Antibody side chains and their predicted fit to ribosomal protein bL17

The target was large ribosomal subunit protein bL17.

Target sequence: MRHKHGYRKLGRTSSHRKALLKNLAIALIEHNKIETGIYKAKELRSYIEKLTTVARVGDFNAHRHVFAYLQNKEATHKLVTEIAPKYAQRNGGYTRIQRTTFRIGDASTLATIEFV

Starting antibody Fv, numbered sequentially along each chain: VH: EVQLLESGGGLVQPGGSLRLSCAASGFTFLYYLMSWVRQAPGKGLEWVSSISAYGTTTYYADSVKGRFTISRDNSKNTLYLQMNSLRAEDTAVYYCARPSGILIDPPHGMDVWGQGTTVTVSS VL: QAVLTQPASLSASPGASASLTCTLRSGINVGKKIIYWYQQKPGSPPQYLLRYGSDSYKQQGSGVPSRFSGSKDASANAGILLISGLQSEDEADYYCMIVHSNRAVFGGGTKLTVL

Predicted starting complex, target first:
């Protein structure tokens, strides 16, 4: 059950996925709207919305927390001081995904994700 | 301003080699899968090769597999195409191109193109 | 069998409309593809015009006039580029492209003459 199924696969996937999600989040913060694969957009939504919830607090601890994830000063500053304050009275729902009308998705299915 | 600038084209004999470069500026290069597209004189567009943003996955047209190697150096914002065992039918203008999508594994539509560099393979 | 087929040439008058077709090979469903369109003038690189997946998933290229539009004809299994209000500067080669089997695949191109 054990280490073959859950542990090793998640560990390698988690490390690569963390780097991927970090870069997608920075790009979304920089551009407000990006295009990527549908499954990457869905993972990014969970990642960035959790980070935005932290960021809207706006204090030094929020800056430190966001920076620990993004490891990018400009993206951290923009999320905490420009983007997240727009959502001060809101719990989630900070982004929107639009995808192709194709019903069967695959890794090549495109979508956009944007802050709303 | 987003720009792509190809270089390294020239005249080469059949069986020879050339290395093309594409310098990228005005955008974050490491976010993008990059592509080479070629056009033989008086002919249409032919996709040649693509490489994922981190360089871990490569894609090749059947006509160039085993002879061409795509690579990138993200620290220099540069895309490369190593062309070996060149043939007369490889004579073309070679374009560097960028898609709109970020961190997309398979090739997709290209919204920014360079000016091209000319490769002539002739005896 | 070619993956994408475009007529080699098309002529139309200034002010009229041109409808450029991009027909997909049997076995590839146009309803499941995003169709990309490019314009190329002599001596110049291709320029991105637009893409069309559906009415809710489409994009006009930067600076591309709204008289260029994309659609699909499901009965013909084809992507369509419509150019309305034709101008002399629309005379160019037009290429369609799809992503298929992890490859970018171009049509053979259509030379549009405005006359």
């Amino acid at each position: 059950m054990r280490h073959k199924h859950g542990y090793r696969k998640l560990g390698r996937t988690s490390s690569h996925r963390k780097a991927l999600l970090k870069n997608l989040a920075i790009a979304l913060i920089e551009h407000n709207k990006i295009e990527t694969g549908i499954y990457k957009a869905k993972e990014l939504r969970s990642y960035i919305e959790k980070l935005t919830t932290v960021a809207r607090v706006g204090d030094f601890n929020a800056h430190r927390h966001v920076f620990a994830y993004l490891q990018n000063k400009e993206a951290t500053h923009k999320l905490v001081t420009e983007i997240a304050p727009k959502y001060a009275q809101r719990n989630g729902g900070y982004t929107r995904i639009q995808r192709t009308t194709f019903r069967i998705g695959d890794a090549s299915t495109l979508a956009t994700i944007e802050f709303v | 301003e987003v720009q792509l600038l190809e270089s390294g084209g020239g005249l080469v004999q059949p069986g020879g080699s050339l290395r093309l470069s594409c310098a990228a500026s005005g955008f974050t290069f490491l976010y993008y899968l990059m592509s080479w597209v070629r056009q033989a004189p008086g002919k249409g567009l032919e996709w040649v090769s693509s490489i994922s943003a981190y360089g871990t996955t490569t894609y090749y047209a059947d006509s160039v597999k085993g002879r061409f190697t795509i690579s990138r150096d993200n620290s220099k914002n540069t895309l490369y195409l190593q062309m070996n065992s060149l043939r007369a039918e490889d004579t073309a203008v070679y374009y560097c191109a960028r898609p709109s999508g970020i961190l997309i594994d398979p090739p997709h539509g290209m919204d920014v193109w360079g000016q091209g560099t000319t490769v002539t393979v002739s005896s | 069998q070619a993956v994408l087929t475009q007529p080699a040439s098309l002529s139309a008058s200034p002010g009229a409309s041109a409808s450029l077709t991009c027909t997909l090979r049997s076995g590839i469903n146009v309803g499941k593809k995003i169709i990309y369109w490019y314009q190329q003038k002599p001596g110049s690189p291709p320029q991105y015009l637009l893409r069309y997946g559906s009415d809710s998933y489409k994009q006009q290229g930067s600076g591309v006039p709204s008289r260029f539009s994309g659609s699909k004809d499901a009965s013909a299994n084809a992507g369509i580029l419509l150019i309305s209000g034709l101008q002399s500067e629309d005379e160019a080669d037009y290429y369609c492209m799809i992503v298929h089997s992890n490859r970018a695949v171009f049509g053979g191109g259509t030379k549009l003459t405005v006359l």

All structures and binding effects described here were computed by a prediction model, not measured in a laboratory.

Round 1. VH Thr58→Ile + Leu103→Phe + Pro106→His raised predicted affinity over the starting design. In CDR-H3, Leu103 had rested against Leu20 and Leu24 of a target helix. Phenylalanine kept both and added target Asn23, suggesting that the broader ring covered this helix better. VH His106 gained a contact with target Ala107, while VH position 58 had no steady partner before or after. All three changes were carried forward, their separate contributions unresolved.

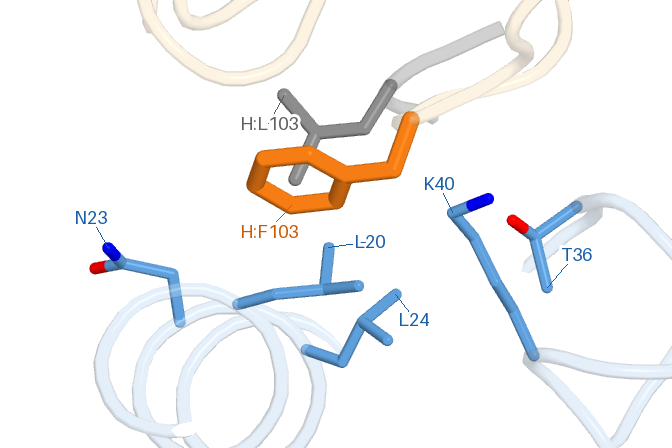
VH Leu103→Phe, with the old side chain gray, the new one orange, and target Leu20, Asn23, Leu24, Thr36 and Lys40 blue. In every panel, a dashed line is a polar contact in that particular model; the description keeps to bonds found in a majority of the models.

Round 2. VH Ile102→Pro made the design far less likely to bind than the running best, by the model. Isoleucine had nestled against target Leu24 and Ile34, its backbone hydrogen-bonded to target Glu35 and Thr36. The variant could not be placed reliably. Proline lacks an amide hydrogen and restricts the backbone, so it probably disrupted this pairing with the target strand.

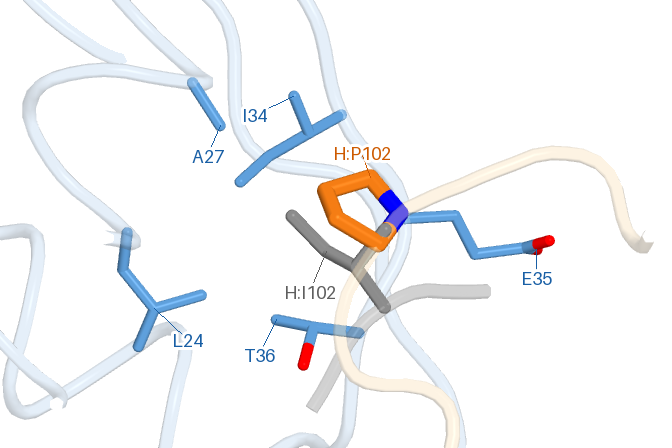
VH Ile102→Pro beside target Leu24, Ile34, Glu35 and Thr36.

Round 3. With VL Lys32→Tyr, predicted affinity was higher. The CDR-L1 lysine had only grazed target Phe102 and Arg103, whereas tyrosine lay against target Thr101 and Phe102. VL Ser56 and Tyr57 also gained contacts with target Gln98, so the benefit may have come from resettling of the light chain rather than from the ring itself. The change was kept.

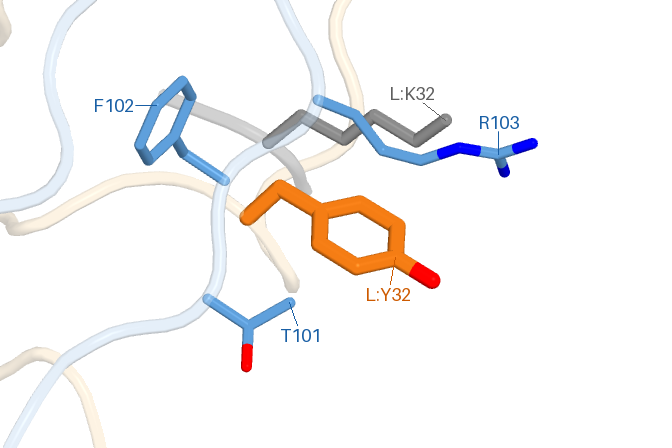
VL Lys32→Tyr with target Thr101, Phe102 and Arg103.

Round 4. VL Tyr32→Ala + Ile34→His + Tyr57→Ser lowered predicted affinity. Tyr57 of CDR-L2 had hydrogen-bonded to target Glu35 and covered target residues 98–100 and 110–112; serine made just a hydrogen bond to the backbone of target Thr100. VL His34 took over the packing on target Thr101 and Phe102, and VL Ala32 met target Ile104. Losing the broad footprint of VL Tyr57 was a plausible cause, though not an isolated one.

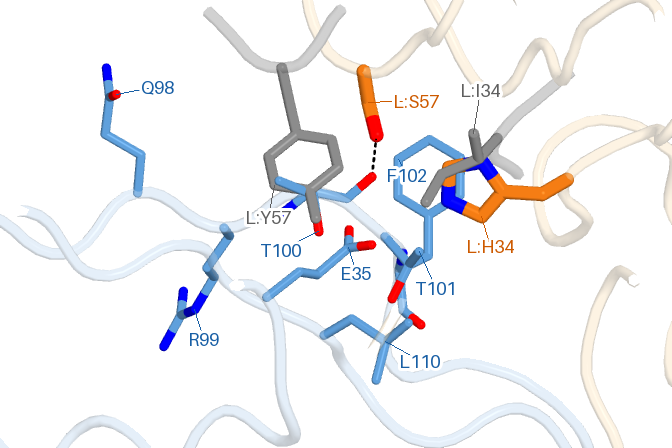
VL Tyr57→Ser and Ile34→His near target Glu35, Gln98, Thr100, Phe102 and Leu110.

Round 5. After VH Ile104→Leu + His106→Gly, the model rated the design more likely to bind. Leucine kept isoleucine's contact with target Thr36 but not Leu110, and glycine gave up histidine's contact with target Ser108. Hydrogen bonds appeared from VH Tyr54 to target Asn23 and from the VL Ser101 backbone to target Asp106. Perhaps CDR-H3 settled more comfortably, since its own contacts did not explain the gain. This design became the running best.

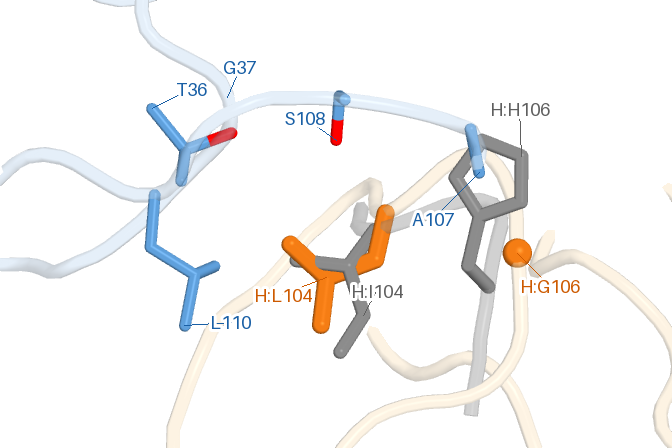
VH Ile104→Leu and His106→Gly with target Thr36, Ala107, Ser108 and Leu110.

Round 6. VH Phe103→Leu gave a lower predicted affinity. The ring had spanned target Leu20, Asn23, Leu24 and Lys40. Leucine packed only against Asn23 and Leu24, although its backbone hydrogen-bonded to Lys40. This single reversal supported the idea that the largely nonpolar patch preferred a broad aromatic side chain.

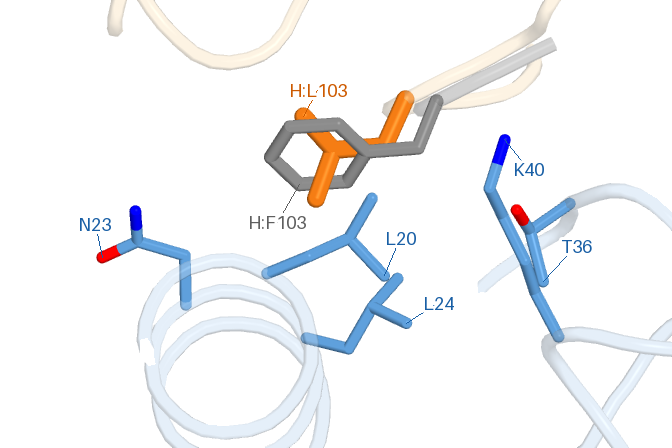
VH Phe103→Leu among target Leu20, Asn23, Leu24 and Lys40.

Round 7. VH Tyr31→Phe + Ser100→Pro left predicted affinity about the same. Either ring at VH position 31 lay against target Asn23 and Ala27, suggesting that the hydroxyl added little. VH Ser100 had hydrogen-bonded to target Glu35, which proline merely brushed, with no evident net cost. Neither change was adopted.

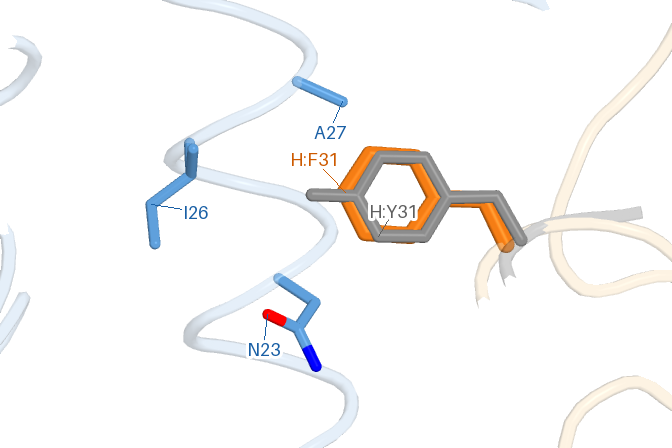
VH Tyr31→Phe beside target Asn23, Ile26 and Ala27.

Round 8. With VL Ser56→Val, the design was about as likely to bind as the running best, by the model. The hydrogen bond to target Gln98 survived, as one made by the backbone could, and valine added packing there. Lost heavy-chain contacts, including the bond from VH Tyr54 to target Asn23, may have offset this. Serine stayed.

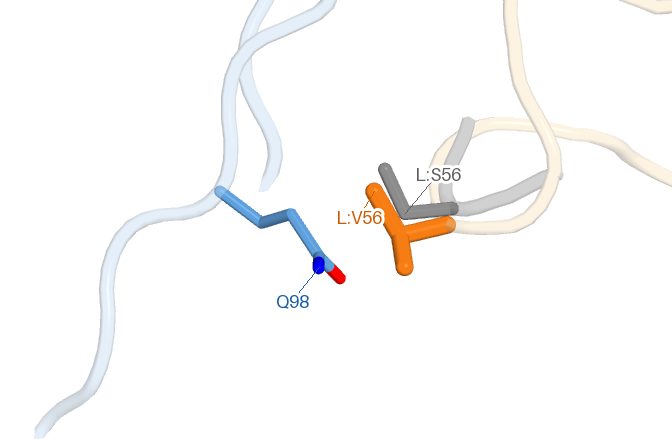
VL Ser56→Val next to target Gln98.

Round 9. VH Tyr31→Phe + VL Tyr32→Lys + VL Asn102→Lys made no appreciable difference to predicted affinity. VL Lys102 turned a glancing contact with target Asp106 into a salt bridge, and VH Phe31 added target Ile26. VL Lys32, however, only skimmed target Phe102, where tyrosine had packed, and the binder shifted. Gains and losses may have cancelled, and the running best stood.

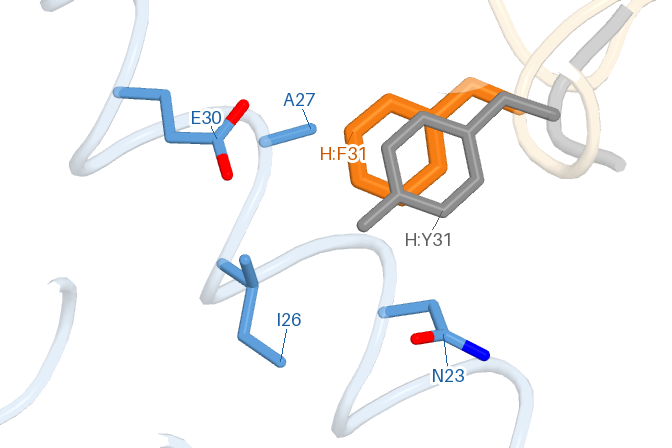
VH Tyr31→Phe with target Asn23, Ile26, Ala27 and Glu30.

Round 10. For VH Asp105→Trp + VL Arg51→Tyr + VL Tyr57→Asn, predicted affinity was far lower. The original residues had supplied two salt bridges, VH Asp105 to target Lys40 and VL Arg51 to target Glu35, plus the hydrogen bond and packing of VL Tyr57. No trustworthy arrangement of the complex emerged. Removing complementary charges probably hurt, but no single change could be blamed.

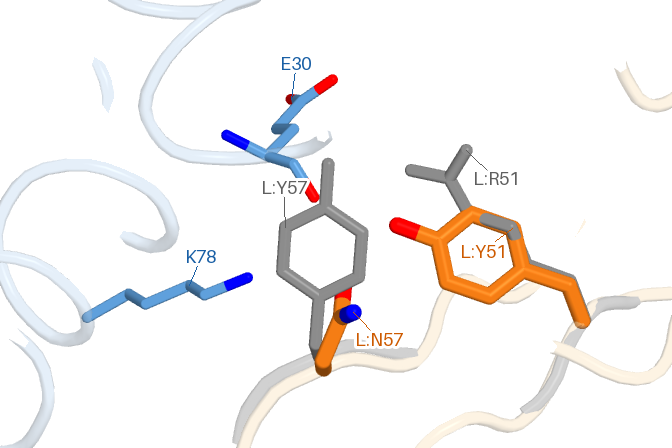
VL Tyr57→Asn and Arg51→Tyr, with the old binder overlaid on the new pose, near target Glu30 and Lys78.

Round 11. VL Tyr32→Gly left the modelled likelihood of binding essentially unchanged. Tyrosine's packing against target Phe102 and Arg103 dwindled to a faint touch on Phe102. The binder shifted, and VH Tyr31 found a hydrogen bond to target Glu30. The VL ring thus seemed dispensable, perhaps because other contacts compensated, but it remained in the running best.

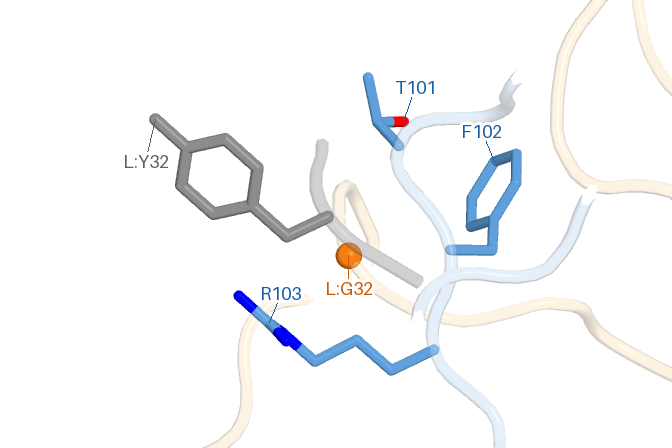
VL Tyr32→Gly beside target Thr101, Phe102 and Arg103.

Round 12. VH Tyr31→Phe + Phe103→Leu made binding less likely, by the model. VH Phe31 added target Ile26, while VH Leu103 kept three helix contacts and traded packing on target Lys40 for a backbone hydrogen bond. The binder moved, losing the bond from VH Ser100 to target Glu35. Given round 6, the leucine was the likelier cause.

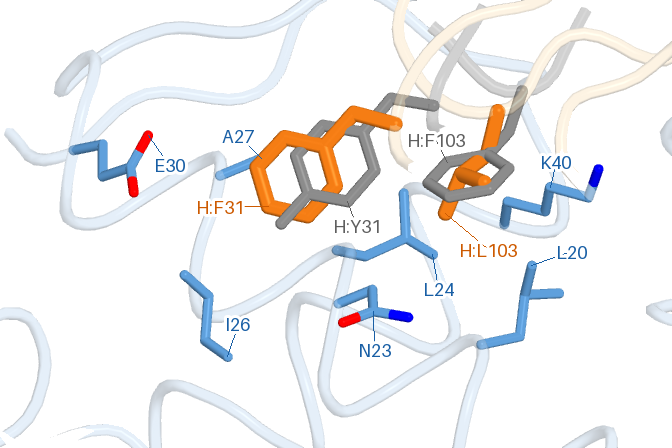
VH Phe103→Leu and Tyr31→Phe with target Leu20, Asn23, Leu24, Ile26, Ala27 and Lys40.

Round 13. With VH Phe103→Leu + Pro107→Leu, predicted affinity fell far below that of the running best. Local contacts explained little: VH Leu103 reached the same four target residues as the ring, and VH position 107 had no steady partner in either form. Several light-chain contacts disappeared. Because the drop exceeded that in round 6, proline may have helped hold CDR-H3 in shape.

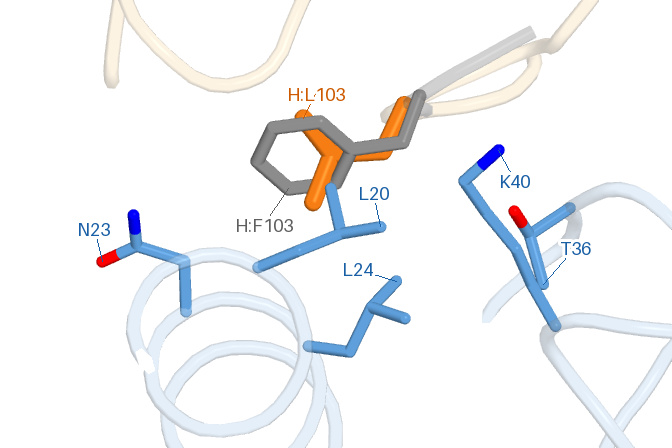
VH Phe103→Leu near target Leu20, Asn23, Leu24, Thr36 and Lys40.

Round 14. VH Tyr31→Gln + VL Tyr32→Val + VL Ser101→Lys left the design much less likely to bind, by the model. VH Gln31 replaced ring packing on target Asn23 and Ala27 with a hydrogen bond to the Asn23 backbone. VL Val32 scarcely reached target Phe102, and VL Lys101 lost the backbone bond to target Asp106. The binder shifted, possibly because three sites loosened at once.

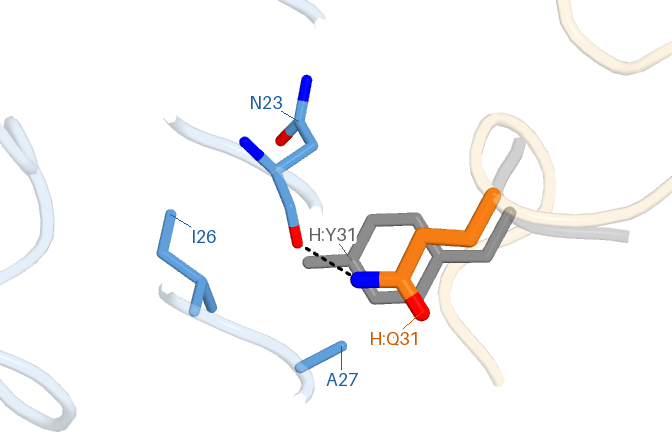
VH Tyr31→Gln beside target Asn23, Ile26 and Ala27.

Round 15. After VH Tyr54→His, predicted affinity was about level with the running best. The CDR-H2 tyrosine had leaned on target His16 and hydrogen-bonded to target Asn23, whereas histidine only grazed His16. Those contacts apparently counted for little, and the change was not kept.

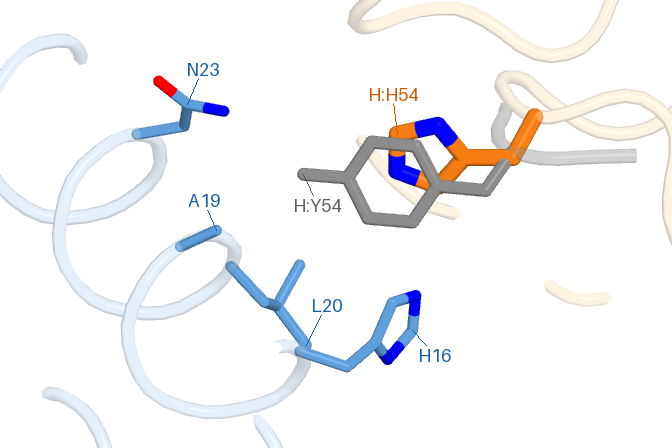
VH Tyr54→His with target His16, Ala19, Leu20 and Asn23.

The overall best was the design from round 5, with a predicted affinity far higher than at the start and an interface modelled with moderate confidence. It carried VH Thr58→Ile + Leu103→Phe + Ile104→Leu + Pro106→Gly, together with VL Lys32→Tyr.

Final sequence: VH: EVQLLESGGGLVQPGGSLRLSCAASGFTFLYYLMSWVRQAPGKGLEWVSSISAYGTTIYYADSVKGRFTISRDNSKNTLYLQMNSLRAEDTAVYYCARPSGIFLDGPHGMDVWGQGTTVTVSS VL: QAVLTQPASLSASPGASASLTCTLRSGINVGYKIIYWYQQKPGSPPQYLLRYGSDSYKQQGSGVPSRFSGSKDASANAGILLISGLQSEDEADYYCMIVHSNRAVFGGGTKLTVL

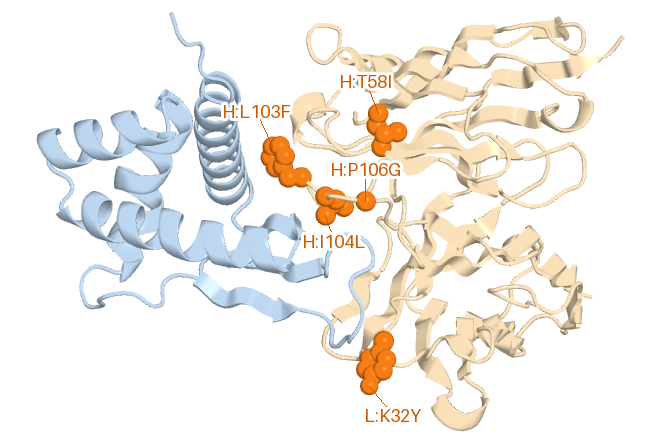
The whole final complex, with the target pale blue, the binder pale orange and side chains that differ from the start as orange spheres.

The predictions favored a nonpolar CDR-H3 set between the target's helix and strand. The clearest preferences were for aromatic VH Phe103 over target Leu20, Asn23 and Leu24, and for a VH residue 102, here isoleucine, whose backbone could pair with target Glu35. Evidence from combined changes also supported an acid at VH 105 facing target Lys40, a base at VL 51 facing target Glu35, and a tyrosine at VL 57 spanning the target's strands.

Either tyrosine or phenylalanine served at VH 31. Tyrosine at VL 32 helped when introduced but was later replaceable, and VH 54 and VL 56 each tolerated the substitution tried. The predictions argued against proline at VH 102 and leucine at VH 103, especially when VH Pro107 was replaced too. They also disfavored stripping several ring contacts and polar links together.